# Reshaping a nanobody against corrinoid adenosyltransferase

The target, a bacterial corrinoid adenosyltransferase: MAIYTRTGDKGETSLFGGKRISKSSFQVEAYGSVDELTSFLGLVAAKIKKHNFNLLEIQKDLYKIMAFLAGAKTDLSFLENKVKNVENEIDRMDKKLPKLTKFILPGGTELSSWFHILRITCRRSERSTVRFFSSNSTIQQYNNITILKYLNRLSDLFFTLARFHNKRKDVLA

The starting binder, a nanobody of 113 residues: EVQLVESGGGVVQPGGSLRLSCVASRIDFSRAYLAWYRQTPGNQRDWLATIEDDGDTFYADSVKGRFTVSRDNAKNTVYLQMNSLRPEDTALYYCRDVLNNYWGQGTLVTVSS

Co-folded model of the target and the binder:
């Protein structure tokens, strides 16, 4: 398959004398935002020299989600366990972090800053995916709920990782 | 457990207005995505509108310009303002917590002369 297609600019249609918003534009935004997230995650994974929570496994999971968003028939039953694993990792790190009583600024170390970028990119992916699923769902499919839970928890994981890799010294607002 | 309670339904004449309310409990309302759907007998629930955690909204084409979704985080409440109502808007209206997949029991709207 070529690395480019000509479908992006042709996916939206205007009716004569009116406006319409194609449901495919929500779909394109959803999987495109996940694609962007996986690319930033790849950069962060390349910068980390020590073993952390397995960022490569997250990339593989996001690739499967992206395929599903693009229309592939993909078995995503494994995601429920991934949500649990993410929650467990958040809980482990939270026990070692100071309780957060104020808003924090994204920043500090370079690595912490990259995890904040992952966090906000992940939140954007979550919002784009909610828009796609809402506009297309009659009654949600199991995969849709699980994907949203996963993206939501993943942004929380990146927040926690940002704090953890700031040597547990938050930059207060 | 999450509870969503819709209210504000009733009988209204064509061209009239109604405001539906959905009060949520036992959720983190400030992070919730809340949506409105409607259902007629024998049909699937149709999505109408969603309000995101940051207040952004988006609408189905069938109701854009007539319906407005809003939220009041202090009251854990999401609203659906329905204007210029038509007989085809007659349905059972549901509120949904999208992330957790919880639904209310629904509130009936009837548009008739």
């Amino acid at each position: 398959m070529a690395i480019y297609t000509r479908t992006g600019d042709k996916g939206e249609t205007s009716l004569f004398g009116g406006k319409r918003i194609s449901k495919s534009s929500f779909q394109v935004e959803a999987y495109g935002s996940v694609d962007e997230l996986t690319s930033f995650l790849g950069l962060v994974a390349a910068k980390i020299k020590k073993h952390n929570f397995n960022l490569l496994e997250i990339q593989k999971d996001l690739y499967k989600i992206m395929a599903f968003l693009a229309g592939a028939k993909t078995d995503l039953s494994f995601l429920e366990n991934k949500v649990k694993n993410v929650e467990n990792e958040i809980d482990r790190m939270d026990k070692k972090l100071p309780k957060l009583t104020k808003f924090i600024l994204p920043g500090g170390t370079e690595l912490s800053s990259w995890f904040h970028i992952l966090r906000i990119t992940c939140r954007r992916s979550e919002r784009s995916t909610v828009r796609f699923f809402s506009s297309n769902s009659t009654i949600q499919q199991y995969n849709n709920i699980t994907i949203l839970k996963y993206l939501n928890r993943l942004s929380d994981l990146f927040f926690t990782l940002a704090r953890f890799h700031n040597k547990r010294k938050d930059v207060l607002a | 457990e999450v509870q969503l309670v819709e209210s504000g339904g009733g009988v209204v004449q064509p061209g009239g207005s109604l405001r539906l309310s959905c009060v949520a409990s036992r959720i983190d309302f400030s992070r919730a995505y809340l949506a409105w759907y409607r259902q007629t007998p024998g049909n699937q629930r149709d999505w109408l509108a969603t309000i995101e955690d940051d207040g952004d909204t988006f609408y189905a084409d069938s109701v854009k310009g007539r319906f407005t979704v809003s939220r009041d985080n202090a009251k854990n409440t999401v609203y659906l303002q329905m204007n210029s109502l038509r007989p085809e808007d007659t349905a059972l209206y549901y509120c949904r917590d999208v992330l957790n997949n919880y639904w209310g029991q629904g509130t009936l709207v009837t548009v008739s002369s």

Numbering runs sequentially along each chain and follows no antibody scheme. All structures and binding outcomes here are computed predictions, not measurements.

The site is a helical surface of the target. One stretch carries the charged Arg123, Glu126, Arg127 and Arg131, along with Val130, Ser134 and Ser135. Another contributes Ile145, Leu148, Lys149, Asn152, Ser155 and Asp156, and Phe26 lies nearby. The binder meets this surface with its three loops, CDR1, CDR2 and CDR3, and some of its framework.

Every swap is made in the binder. Each round modifies the best design so far, called the incumbent, and is compared with it.

## Round 1: p.Tyr33Ala

The binder's Tyr33, in CDR1, hydrogen-bonds to the target's Glu126 and rests against Glu126, Arg127 and Val130. Given p.Tyr33Ala, the variant is expected to fall short of the incumbent. No reliable binding pose emerges, probably because a methyl group can replace neither the ring's surface nor its hydrogen bond.

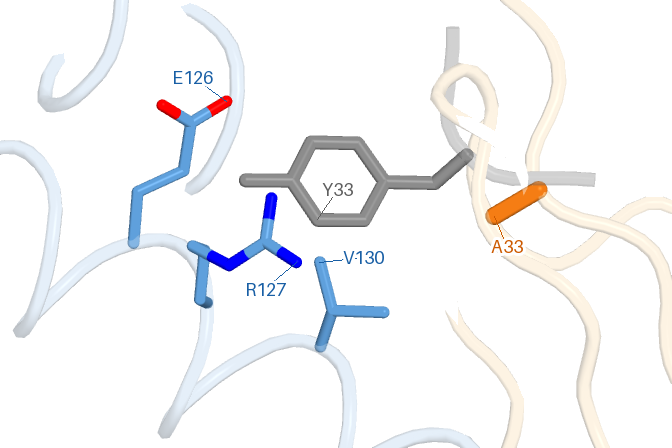
The p.Tyr33Ala swap beside target Glu126, Arg127 and Val130, with the old side chain in gray, the new one in orange and target residues in blue. Each close-up shows one of several predicted models, with close polar atoms joined by dashes; the discussion ignores those that don't recur across predictions.

## Round 2: p.Arg31Tyr

Also in CDR1, Arg31 forms a salt bridge with the target's Asp156 while lying near the similarly charged Arg123. The predicted affinity with p.Arg31Tyr trails the incumbent's, and the binder's placement becomes uncertain. Tyrosine removes the possible repulsion, but the lost salt bridge seems to matter more.

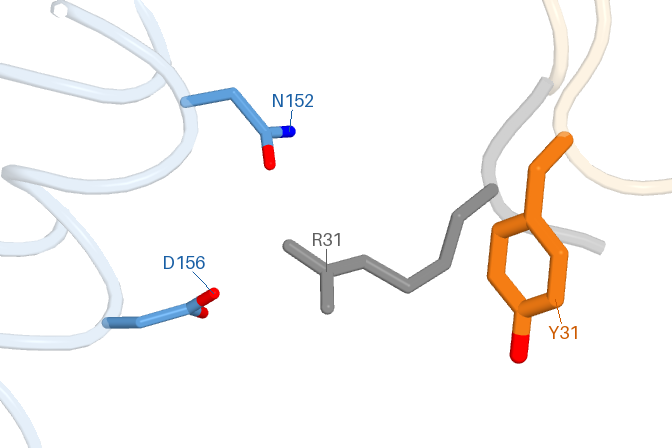
The p.Arg31Tyr swap with target Asn152 and Asp156.

## Round 3: p.Glu52Asp and p.Asn101Ser

Glu52 in CDR2 lies against the target's Arg127 and pairs with Arg131, while Asn101 in CDR3 touches the target's Ile145. For p.Glu52Asp and p.Asn101Ser together, the computed verdict is a loss. The model finds no trustworthy pose. Both side chains get shorter and may lose their reach, but neither swap can be blamed individually.

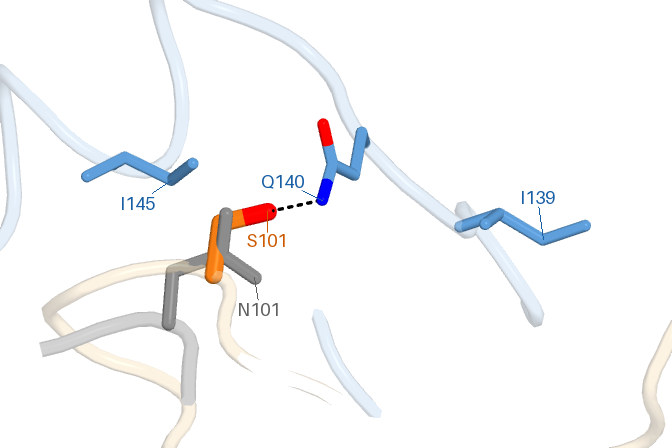
The p.Asn101Ser swap with target Ile139, Gln140 and Ile145.

## Round 4: p.Arg31Gly

The incumbent is still the starting design, with Arg31 paired to the target's Asp156. With p.Arg31Gly in place, the binder is predicted to bind far worse, and its pose is again unresolved. Glycine gives up the charge and the entire side chain, and may also loosen the loop.

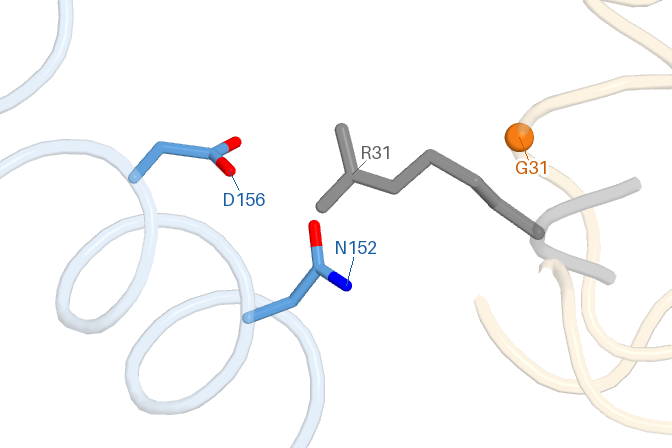
The p.Arg31Gly swap with target Asn152 and Asp156.

## Round 5: p.Tyr33His

Tyr33 covers the target's Glu126, Arg127 and Val130 and hydrogen-bonds to the first of these. Modelled against the target, p.Tyr33His brings a large gain in affinity and becomes the incumbent.

Histidine keeps the hydrogen bond to Glu126 and the contact with Val130. Meanwhile the binder's Arg31 gains a salt bridge to Glu126, a hydrogen bond to Ser155 and packing against Arg123. A smaller polar ring may let CDR1 settle more closely while preserving what alanine could not supply.

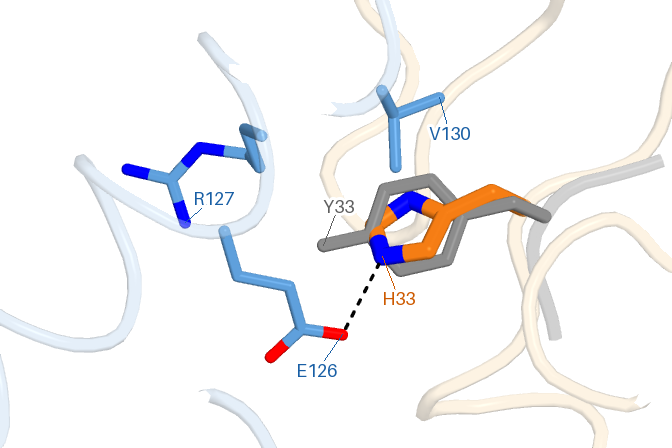
The p.Tyr33His swap with target Glu126, Arg127 and Val130.

## Round 6: p.Leu99Ile

In the new incumbent, Leu99 of CDR3 sits against the target's Leu148, Lys149 and Asn152. Given p.Leu99Ile, the variant is expected to surpass the incumbent, and the swap is carried forward.

Isoleucine keeps those partners and also reaches Glu126. The binder's His33 picks up Arg127, while its Trp47 leaves Ser135. Leucine and isoleucine are equally large, so the benefit likely comes from shape: branching nearer the backbone may fill this space better.

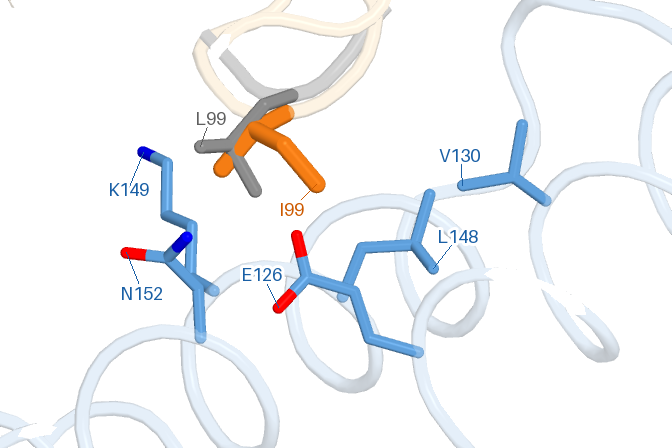
The p.Leu99Ile swap with target Glu126, Val130, Leu148, Lys149 and Asn152.

## Round 7: p.Phe58Tyr

Phe58 in CDR2 lies over the target's Val130, Arg131 and Ser134. The predicted affinity with p.Phe58Tyr roughly equals the incumbent's, so phenylalanine stays.

Tyrosine touches Phe26 and Arg131 and hydrogen-bonds to the latter, but leaves Val130 and Ser134. Elsewhere, the binder's Tyr37 bonds to the Ser134 backbone, Trp47 regains Ser135, and Glu52 pairs with Arg131. These additions bring no clear advantage, perhaps because lost packing offsets them.

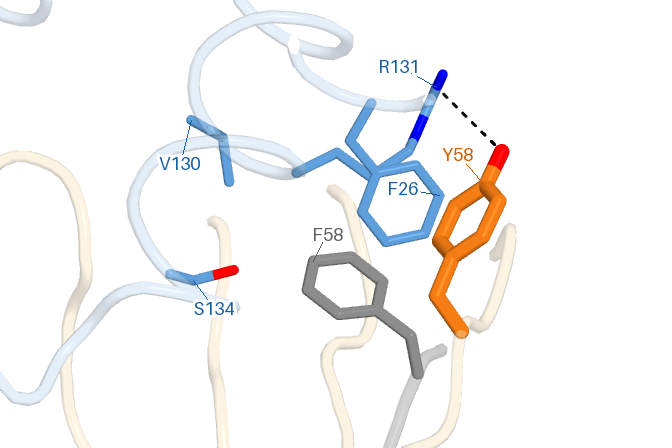
The p.Phe58Tyr swap with target Phe26, Val130, Arg131 and Ser134.

## Round 8: p.Asp54Glu

Asp54 in CDR2 rests on the target's Arg127 and forms a salt bridge with it. For p.Asp54Glu, the computed verdict is a loss.

The longer acid pairs with both Arg123 and Arg127, and the binder's Glu52 pairs with Arg131. Trp47 regains Ser135, though His33 loses Arg127. The contacts do not readily explain the result, a reminder that extra salt bridges need not improve an interface.

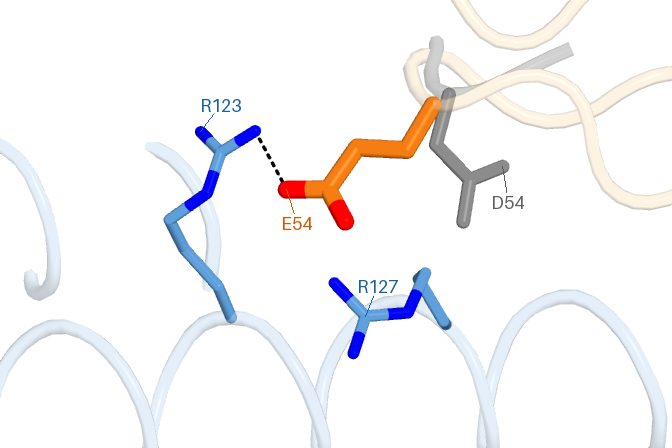
The p.Asp54Glu swap with target Arg123 and Arg127.

## Round 9: p.Glu52Asp and p.Asp54Ser

The binder's Glu52 and Asp54 both lean on the target's Arg127, and Asp54 also pairs with its charge. With p.Glu52Asp and p.Asp54Ser in place, the binder is predicted to bind better, and both swaps enter the incumbent.

Asp52 still lies against Arg127, whereas Ser54 only grazes it. The binder's Tyr37 gains a hydrogen bond to the Ser134 backbone, Val98 meets Ser134, and Trp47 meets Ser135. His33 loses Arg127 and Phe58 loses Val130. A less bulky CDR2 may seat the binder better near the target's serines, but the credit belongs to the pair. The p.Glu52Asp swap also appeared in round 3, with a different partner and background, so its own effect remains unknown.

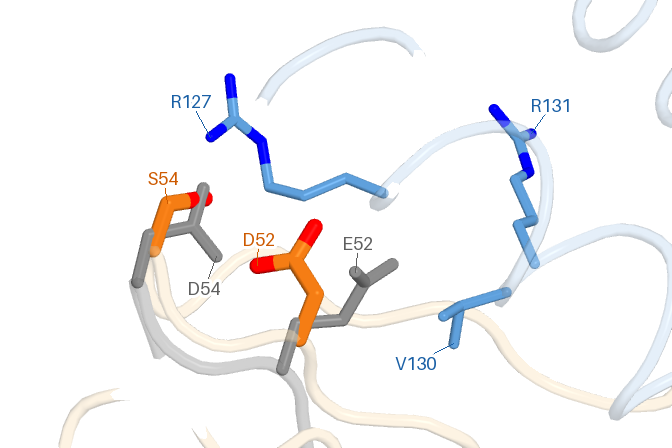
The p.Glu52Asp and p.Asp54Ser swaps with target Arg127, Val130 and Arg131.

## Round 10: p.Phe58Lys

Phe58 now rests on the target's Arg131 alone. Modelled against the target, p.Phe58Lys brings a loss in affinity. Lysine touches both Phe26 and Arg131, but it puts a flexible, positive side chain beside an arginine. A flat, neutral ring probably suits that neighbor better.

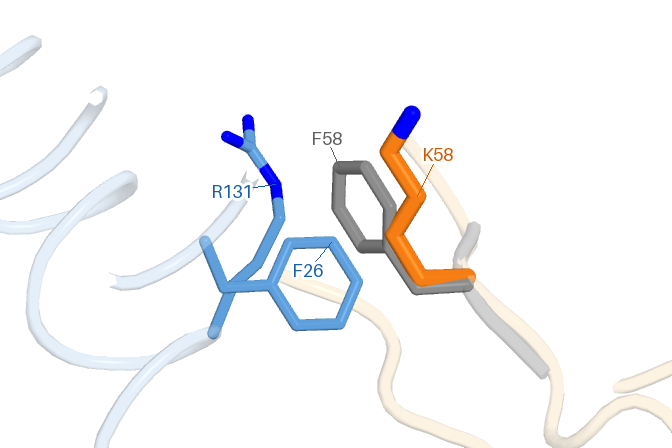
The p.Phe58Lys swap with target Phe26 and Arg131.

## Round 11: p.Asp52Ser

The binder's Asp52 lies against the target's Arg127. Given p.Asp52Ser, the variant is expected to fall short of the incumbent.

Serine keeps the contact, and the binder's Asp56 gains a salt bridge to Arg127. Even so, a negative charge at position 52 may be useful on this arginine-rich surface, whether or not it forms a direct salt bridge.

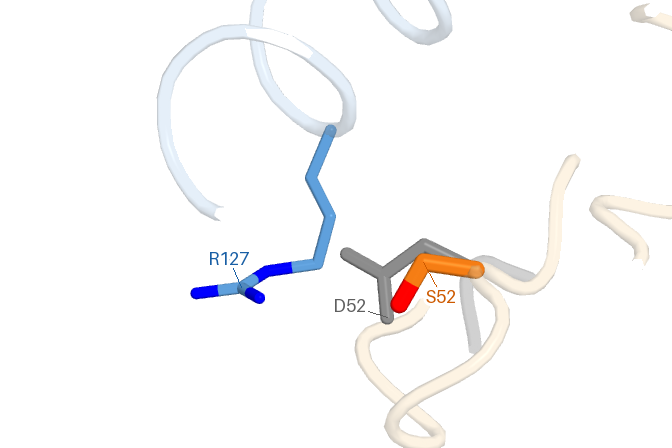
The p.Asp52Ser swap with target Arg127.

## Round 12: p.Phe58Trp

The incumbent retains Phe58 against the target's Arg131. The predicted affinity with p.Phe58Trp is about equal to the incumbent's, and the swap is not kept.

The larger ring touches Phe26 as well as Arg131. Since tyrosine and lysine also reach Phe26 without a gain, that contact seems to add little. Aromatic character appears to matter more here than ring size.

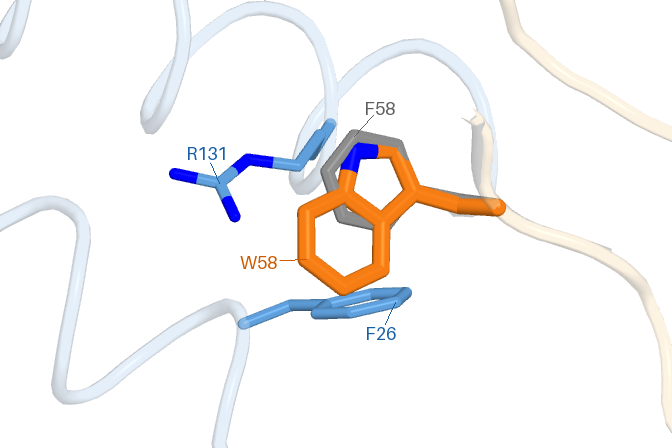
The p.Phe58Trp swap with target Phe26 and Arg131.

## Round 13: p.Ile99Tyr

Ile99 sits among the target's Glu126, Leu148, Lys149 and Asn152. For p.Ile99Tyr, the computed verdict is a loss.

Tyrosine keeps the last three partners and hydrogen-bonds to Arg153, but no longer touches Glu126. The binder's Asp53 also moves away from the like charge of Glu126, which evidently does not compensate. Leucine lacked the Glu126 contact too, suggesting that isoleucine's fit is worth more than a new polar bond.

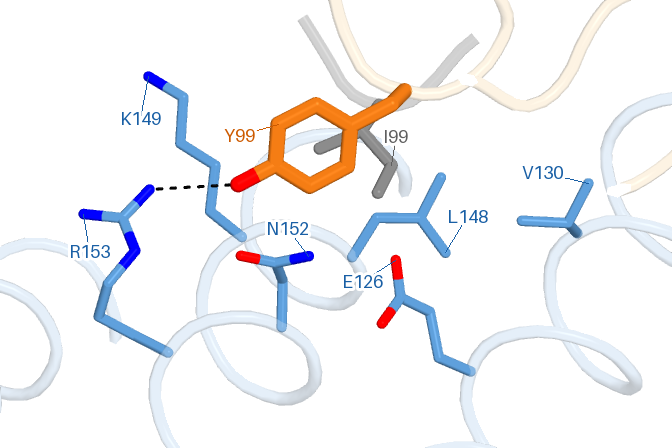
The p.Ile99Tyr swap with target Glu126, Val130, Leu148, Lys149, Asn152 and Arg153.

## Round 14: p.Thr50Val

Thr50 in CDR2 hydrogen-bonds to the target's Ser134. With p.Thr50Val in place, the binder is predicted to bind about as well, so the incumbent stands.

Valine has a similar shape but no hydroxyl. It only brushes Val130 and Ser134, and the binder's Val98 loses its contact with Ser134. The hydrogen bond appears dispensable, perhaps because the two hydroxyls bond about as well to water.

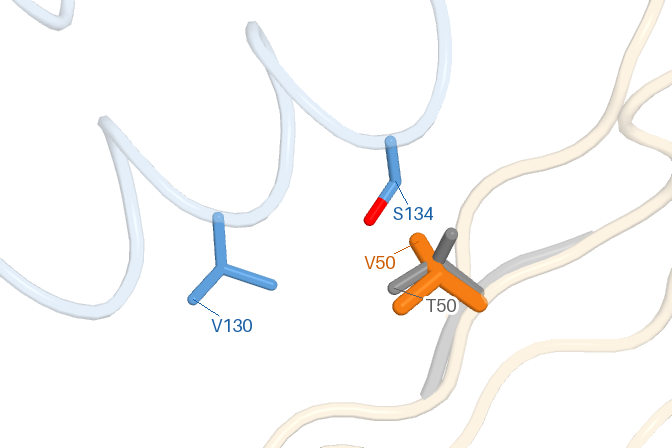
The p.Thr50Val swap with target Val130 and Ser134.

## Round 15: p.Ala35Pro

Ala35, at the end of CDR1, makes only glancing contact with the target's Ser134. Modelled against the target, p.Ala35Pro brings a large loss in affinity.

Proline presses on Ser134, while the binder's Thr50 and Val98 both lose their hold on it. Val98 gains Leu148, His33 regains Arg127, and Asp53 moves away from Glu126. Round 14 tolerated the same losses at Ser134, so the likelier cause is proline itself, which restricts the backbone and lacks an amide hydrogen.

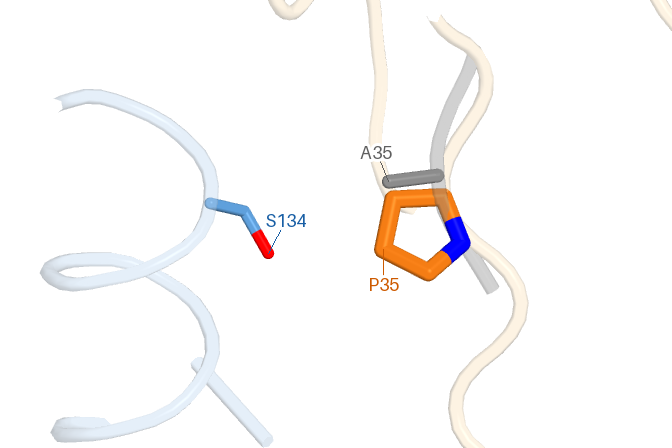
The p.Ala35Pro swap with target Ser134.

## Round 16: p.Arg31Leu and p.Ala35Lys

Arg31 now pairs with the target's Glu126 and Asp156, hydrogen-bonds to Ser155 and lies along Arg123, while Ala35 skims Ser134. Given p.Arg31Leu and p.Ala35Lys, the variant is expected to fall far short of the incumbent.

The binder adopts a different pose. Leu31 has no consistent partner, and Lys35 pairs with the target's Asp75, hydrogen-bonds to Ser77 and touches Tyr142. Losing the arginine, crowding position 35, or both could have displaced it.

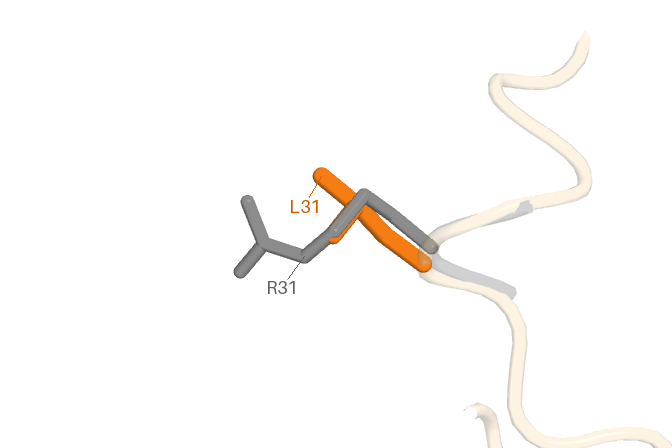
The p.Arg31Leu swap, with the old binder laid onto the new pose and no target residue close enough to draw.

## Round 17: p.Arg31Thr

Arg31 links the target's Glu126 to Ser155 and Asp156 and lies against Arg123. The predicted affinity with p.Arg31Thr trails the incumbent's by a wide margin. Threonine makes no lasting contact with the target, and is presumably too short, as well as uncharged, to take over these links.

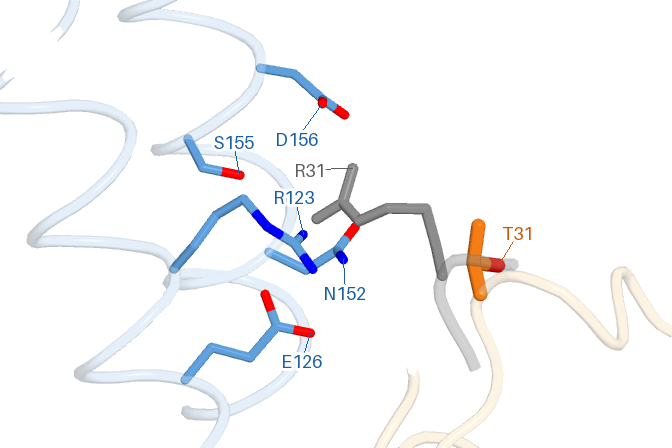
The p.Arg31Thr swap with target Arg123, Glu126, Asn152, Ser155 and Asp156.

## Round 18: p.Arg31Gln

The incumbent's Arg31 still holds its salt bridges to the target's Glu126 and Asp156. For p.Arg31Gln, the computed verdict is a large loss. Glutamine is longer than threonine and can donate hydrogen bonds, yet it merely grazes Arg123. Polarity alone seems insufficient without arginine's reach and charge.

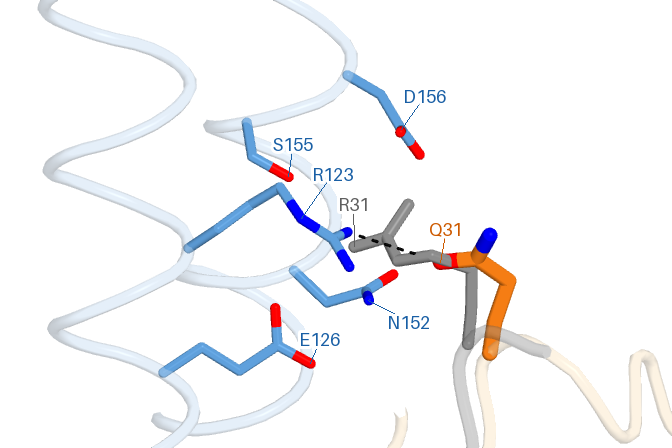
The p.Arg31Gln swap with target Arg123, Glu126, Asn152, Ser155 and Asp156.

## The resulting design

The best design is the incumbent from round 9, carrying p.Tyr33His, p.Glu52Asp, p.Asp54Ser and p.Leu99Ile. It is predicted to bind far better than the starting nanobody, and its interface is modelled with confidence.

Its sequence: EVQLVESGGGVVQPGGSLRLSCVASRIDFSRAHLAWYRQTPGNQRDWLATIDDSGDTFYADSVKGRFTVSRDNAKNTVYLQMNSLRPEDTALYYCRDVINNYWGQGTLVTVSS

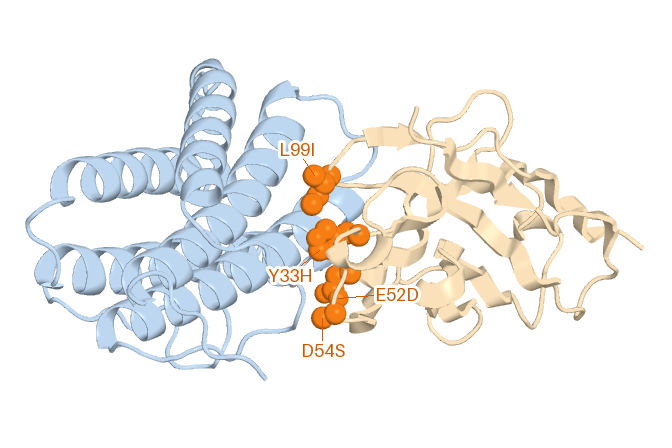
The whole final complex, with the target in pale blue, the binder in pale orange and side chains that differ from the start as orange spheres.

## What this target wants from a binder

The predictions favor an interface anchored by CDR1. Binder position 31 wants arginine, which reaches the target's Glu126, Ser155 and Asp156, and every replacement tried fares worse despite removing a like charge beside Arg123. Position 33 favors histidine, a compact ring that hydrogen-bonds to Glu126 and covers Val130.

In CDR3, position 99 favors isoleucine, fitted between the target's Glu126 and Leu148, over leucine or tyrosine. In CDR2, acids suit the target's arginines: Asp53 pairs with Arg123 and Arg127, and Asp52 is preferred to serine. Ser54 is favored in combination with Asp52. Position 58 accepts phenylalanine, tyrosine or tryptophan against Arg131, and position 50 accepts threonine or valine. The binder's Tyr37, Trp47 and Val98 add contacts around Ser134, though none is tested by a swap.

The predictions argue against alanine at 33, proline at 35, glutamate at 54 and lysine at 58, and for keeping the small Ala35. Added contacts alone are a poor guide on this surface, where the modelled gains come with side chains of the same size or smaller.